Side-chain preferences of a minibinder against a bacterial PaaI family thioesterase

The target was a bacterial PaaI family thioesterase.

Target sequence: MNIDDLPQIPSREFMGGAVQSVEDDGSRASVRFRPPEGMTNPHGTVQGGFVAAMVDDTVSLATWFAGGERTFVTSSLSCFYLRPVPAGVGLLVTCELVRVGQRQAVFEAVVQVDGDHTPLVKAVQIQSFL

Starting minibinder: MIEQEFLSEDDELLALLPEELRDVVRIFIRLAREGAEVNGLRLEYVKPTFWPDGDVWDGIVQVNYDGQIVSHKFRIAREN

Here is the predicted structure of the unmutated complex.
């Protein structure tokens, strides 16, 4: 889809996020993030809660299109923190639709350093339509 | 009530789960196995426990690494 017409999202902007792509049917989306220094723990990694927020932003973008622009809430977000997320680099979050129905959509997501294939965090997220 | 232990996403017993639970549980098994490998832990089981609550399955998926159990809560709707 052409992403130039997507509205700016204050939370995404706060996280240094920029939409890379989203499929018209919400089957896949990706968002790049440059986390500000305030999201870094004392050990030079991005705090896990902020990583979860980046996943939530990416999945929510896809959910809007997978749900046909229905409003929704997050039912659950489960993160597997496999490896530390380094500070000071660009991150890529990609999500894929597992299924969508009348009441819920299920996504999985992967967080990587931009340009690197090694997964740092993987997640499962369930969105409930209102 | 559903309660079953798994160690592999290729376990044929996954077919006995309701379809709407099956994909979530399979993903959890795959991710739990990857987490165990990366962290040098032994995955003891992945255990979904779900209860019918009207038109949803209410429950948890437990991941057990070397006796340490983490629970993840889910409410999963039936979509036919």

All structures and binding outcomes described here were computed by a predictive model, and none was measured experimentally.

The first design combined E20N, A32E and V38A in the binder's second helix and ranked lower than the starting sequence. N20 kept the backbone hydrogen bond to target R99 and added side-chain contact, while E32 moved against target F80. A38, however, no longer reached target R83, touching L82 instead, and binder F28 withdrew from target S78 and V124. These losses may have outweighed the gains, though no single mutation could be blamed.

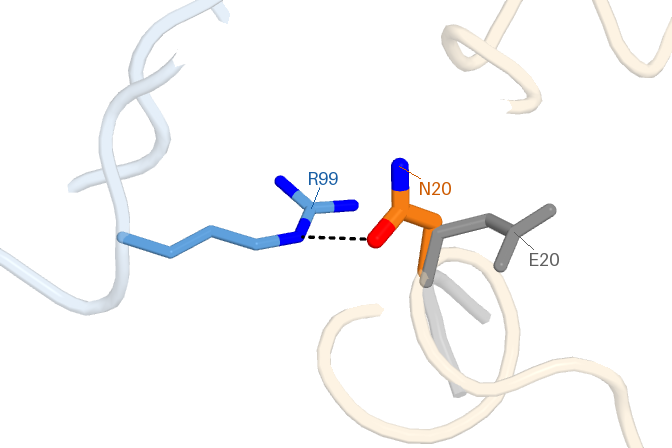
E20N beside target R99, with the old side chain in gray, the new one in orange and target residues in blue. The close-ups each come from a single predicted structure, whose polar contacts are dashed; the text goes by what most predictions agree on, which may be fewer bonds.

N39Q, in the same helix, was predicted to improve binding. The asparagine had only grazed target L82, whereas the glutamine hydrogen-bonded to the backbone of target Y81. One extra methylene probably brought the amide within reach of the target's strand. This design became the parent sequence.

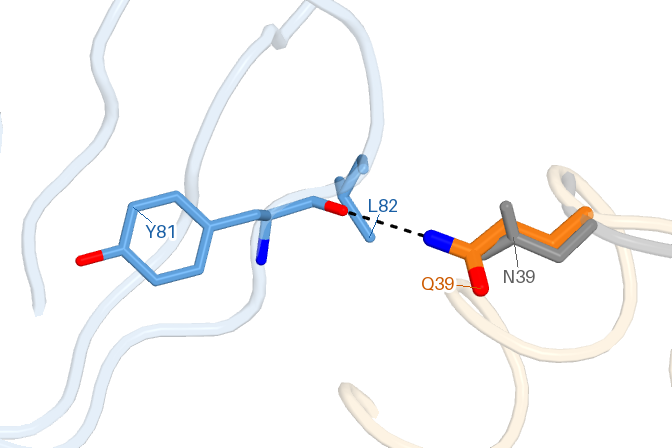
N39Q with target Y81 and L82.

H72V and F74N, in the binder's fourth strand, gave a poorer predicted binder. H72 had lain against target S78 and hydrogen-bonded to it, but valine, short and nonpolar, scarcely reached it. N74 exchanged the phenyl ring's contacts with target S76 and I126 for a hydrogen bond to S76. Either loss could have been responsible, and neither mutation was kept.

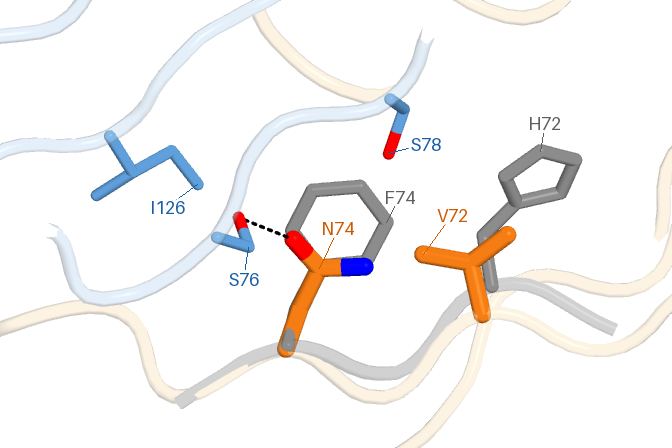
F74N and H72V with target S76, S78 and I126.

A design carrying D23E, I27A and E34Y in the second helix ranked far lower than the parent sequence. E23 lost the aspartate's salt bridge to target R99 and most of its contact with V98, and A27 was too small to fill the space against target V98 and E108. Y34 reached target P119 but could not form a salt bridge with K122. The binder's E20 also lost its hydrogen bond to target R99, so the decline plausibly reflected several losses along the helix.

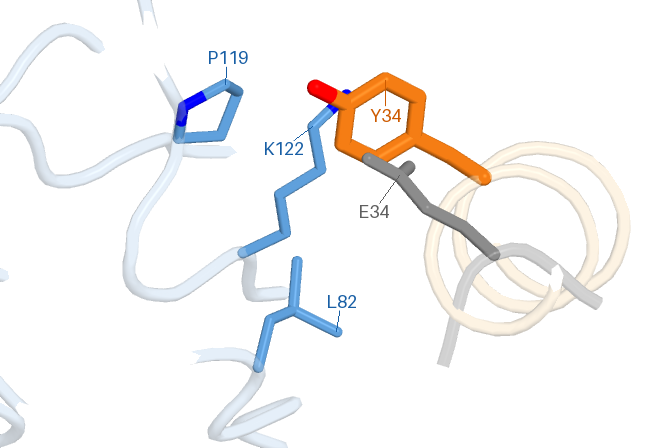
E34Y with target L82, P119 and K122.

With D23L and the loop mutation R78W, the ranking was essentially unchanged, and the parent sequence was retained. L23 gave up the salt bridge but still rested against target V98 and R99, suggesting that a close fit there could suffice without a charge. W78 lost the backbone hydrogen bond to target R103, while neighbouring binder E79 gained bonds to the backbone of target Q102 and R103, perhaps in compensation.

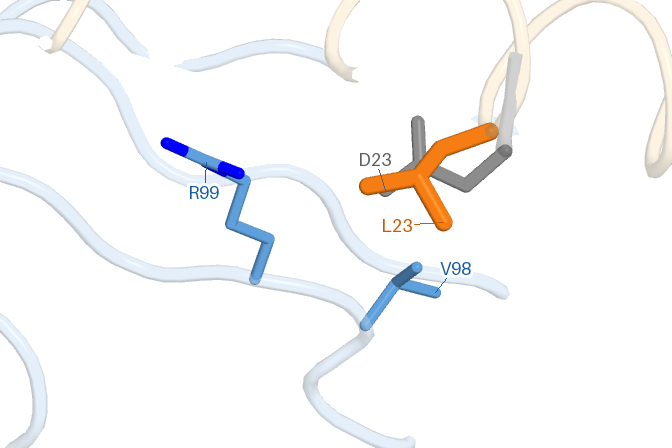
D23L with target V98 and R99.

Together, D23S, R30Q and E34L were predicted to impair binding severely. These mutations removed the helix's salt bridges to target R99, E108 and K122, respectively. S23 made only slight contact, Q30 found no stable partner, and L34 kept only target L82. A new salt bridge from binder E79 to target R99 apparently could not make up for this.

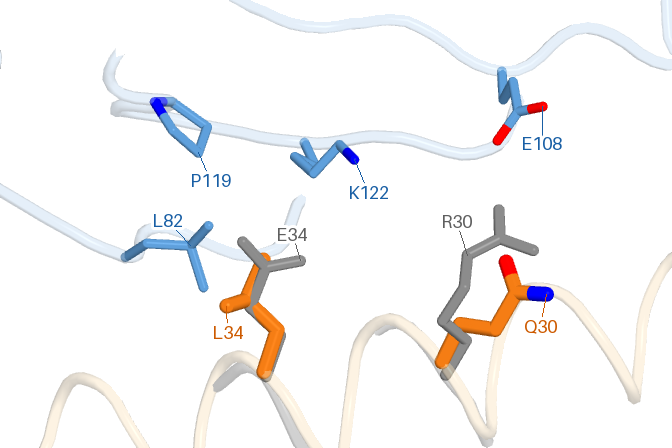
E34L and R30Q with target L82, E108, P119 and K122.

E34Y on its own ranked lower than the parent sequence. The tyrosine lay against target L82 and P119 and hydrogen-bonded to R83, but lost both the contact and the salt bridge with K122. Pairing a carboxylate with that lysine therefore seemed more valuable than the surface a ring could cover.

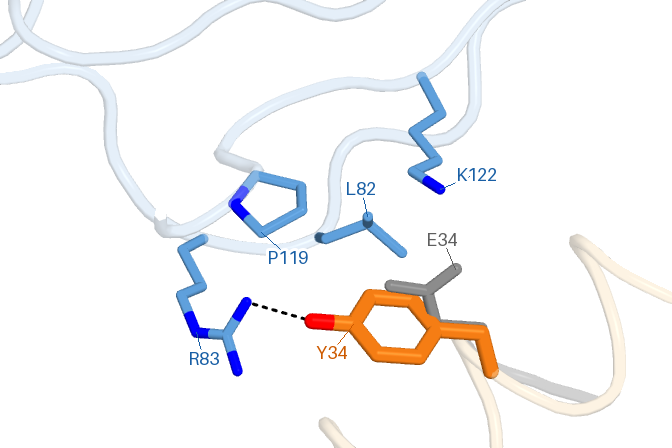
E34Y with target L82, R83, P119 and K122.

D55Q and F74S left predicted binding about the same and were not adopted. In its binder loop, Q55 replaced the aspartate's salt bridge and backbone bond to target R103 with a side-chain hydrogen bond and close contact. S74 largely lost touch with target S76 and I126. The ring thus appeared dispensable, hinting that H72V had been the costlier half of the earlier strand pair.

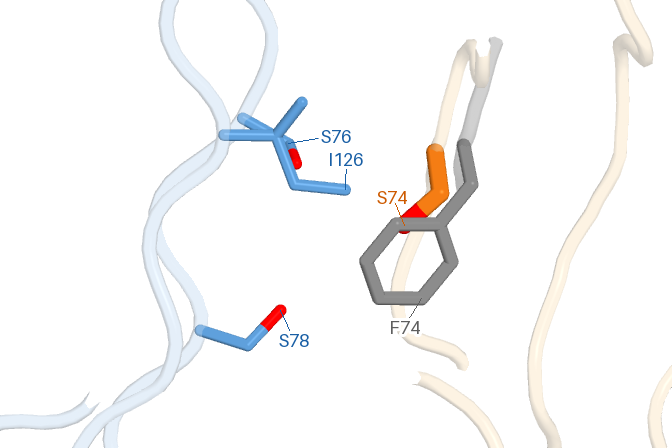
F74S with target S76, S78 and I126.

F28M and L31F, a turn apart on the second helix, produced a better predicted binder and formed the new parent sequence. M28 stayed against target F80 and V124 but released S78. F31 kept the leucine's contacts with target F80 and K122 and extended to E108 and A123. A flexible methionine beside a broader ring may have fitted the target's sheet more closely, although the two contributions were not separated.

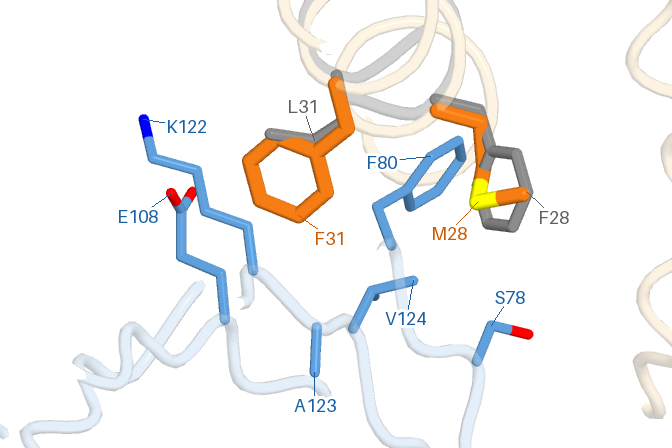
L31F and F28M with target S78, F80, E108, K122, A123 and V124.

F31N ranked level with the parent sequence, which was retained. Asparagine still met target F80 and K122 but not E108 or A123, while the binder's fourth strand gained contacts with target S76 and S78. The ring's wider reach was apparently not essential, and so was unlikely to explain the preceding improvement alone.

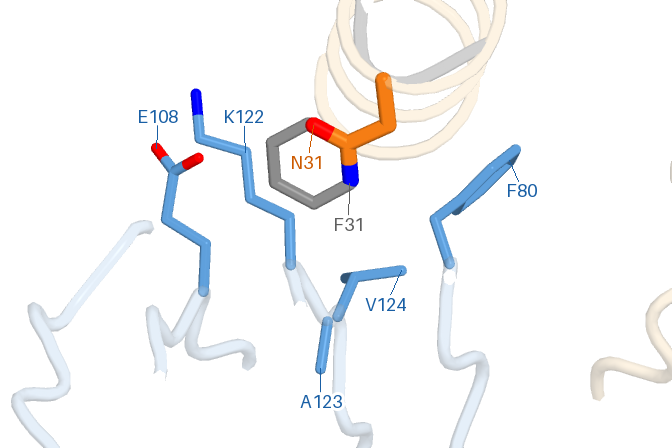
F31N with target F80, E108, K122, A123 and V124.

The combination of Q4M, G35Y and V63I ranked higher and became the parent sequence. Position 4, in the binder's first strand, made no lasting target contact before or after. On the helix, G35 had hardly met target L82, whereas tyrosine covered both Y81 and L82. In the third strand, I63 kept the valine's contact with target F80, while binder Q39 lost its bond to target Y81. Added hydrophobic burial by Y35 was the most visible explanation, but it was not tested alone.

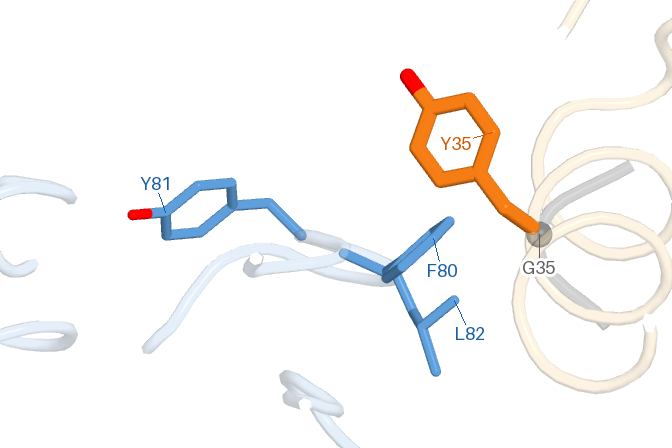
G35Y with target F80, Y81 and L82.

M28L made no appreciable difference to the ranking and was not kept. Leucine sat against target F80 as methionine had, suggesting that either medium-sized hydrophobic side chain could serve.

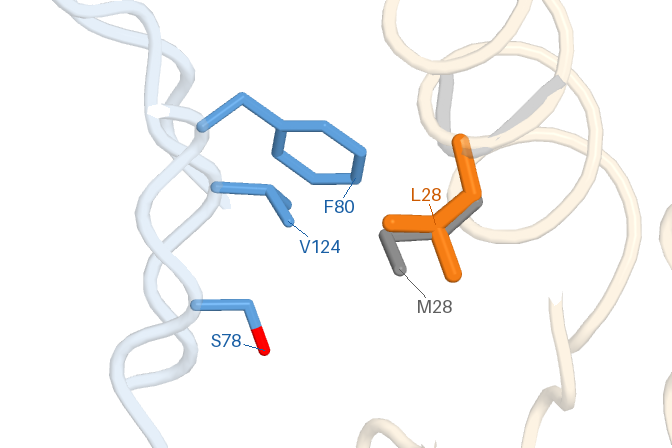
M28L with target S78, F80 and V124.

D23E, V24D and M28S yielded a much poorer predicted binder. E23 again lost the salt bridge to target R99. D24 formed one in its place, but abandoned the valine's contact with target V106, and S28 all but lost target F80. Placing polar groups opposite these nonpolar residues probably weakened the helix's hydrophobic face.

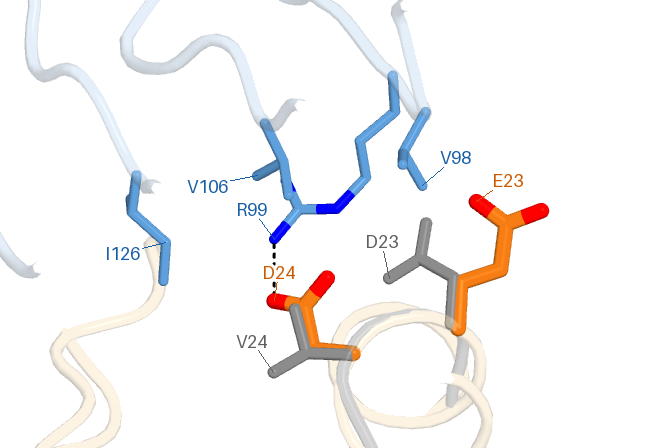
V24D and D23E with target V98, R99, V106 and I126.

V24A, I63A and R75H were together predicted to impair binding. The alanines no longer reached target V106 and F80, respectively. H75, in the fourth strand, preserved the backbone hydrogen bond to target Q104 and added one to target S75, so the lost hydrophobic contacts were the likelier cause.

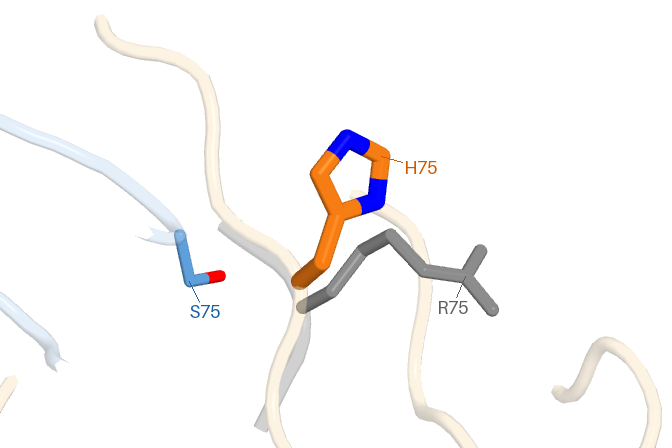
R75H with target S75.

The design with F31H, I63A and R75E also ranked below the parent sequence. H31 kept most of the phenylalanine's contacts and hydrogen-bonded to target E108, and E75 maintained the backbone bond to target Q104. A63 again lost target F80. Its presence in both designs implicated that truncation, without isolating it.

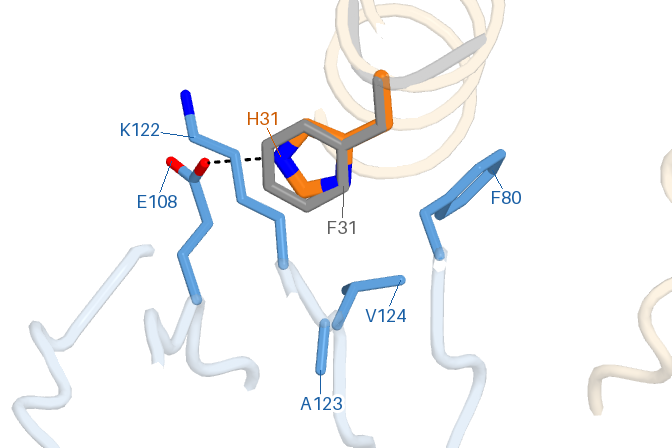
F31H with target F80, E108, K122, A123 and V124.

Predicted binding held steady with E34D and R78Y, which were not carried forward. The shorter D34 lost contact with target L82 but kept the salt bridge to K122, supporting the inference that charge mattered most there. Y78, like the arginine it replaced, only brushed target R103.

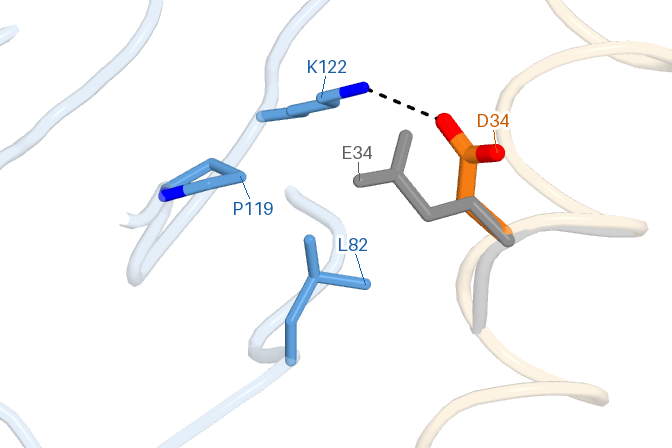
E34D with target L82, P119 and K122.

D55T ranked about equally with the parent sequence and did not replace it. Threonine lost the salt bridge to target R103 but kept the backbone hydrogen bond and added another through its side chain. As with glutamine, a neutral polar partner seemed sufficient.

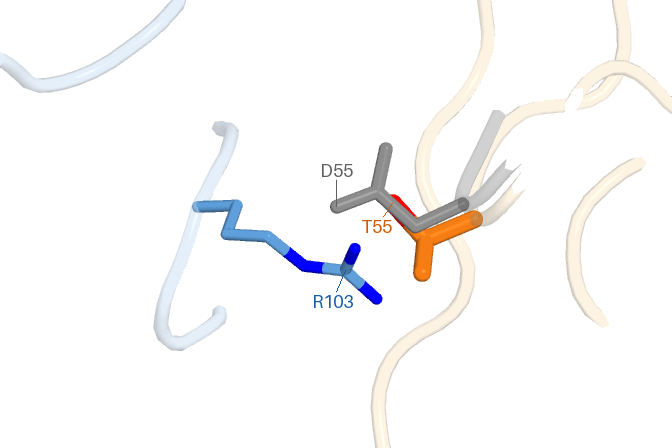
D55T with target R103.

The best design overall carried Q4M, F28M, L31F, G35Y, N39Q and V63I. It ranked far higher than the starting sequence, and its interface was predicted with confidence.

Final sequence: MIEMEFLSEDDELLALLPEELRDVVRIMIRFAREYAEVQGLRLEYVKPTFWPDGDVWDGIVQINYDGQIVSHKFRIAREN

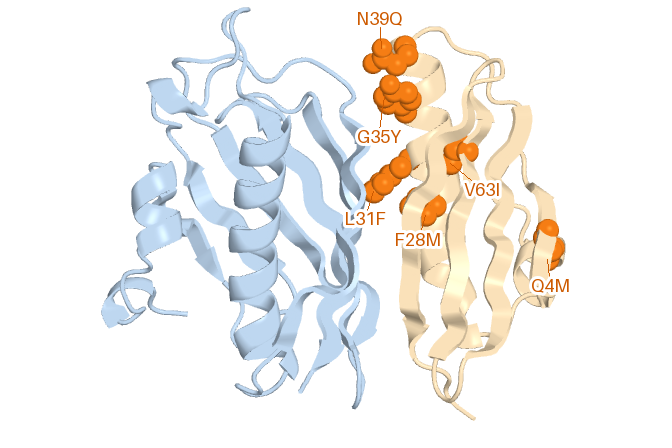
The final complex, with the target in pale blue, the binder in pale orange and side chains that differ from the start as orange spheres.

Against this target, the predictions favored a helix with a hydrophobic face laid across the sheet. The preferred binder residues were valine at 24 against target V106, isoleucine at 27 against V98, methionine or leucine at 28 and isoleucine at 63 against F80, and tyrosine at 35 over Y81 and L82, though most of this evidence came from combined mutations. Binder position 31 accepted phenylalanine or asparagine. Among polar contacts, the predictions favored an acid at binder position 34 for target K122 and glutamine at 39 for the backbone of target Y81 or L82. More tentatively, they favored binder R30 opposite target E108, H72 beside target S78, and aspartate or leucine at 23 against target V98 and R99.

The binder's fourth strand bonded to target Q104 through its backbone, and positions 55, 74 and 78 tolerated substitution. The changes to avoid, according to the predictions, were removing the negative charge at 34, shrinking the hydrophobic residues at 24, 27, 28 and 63 or making them polar, and giving up several of the helix's salt bridges at once.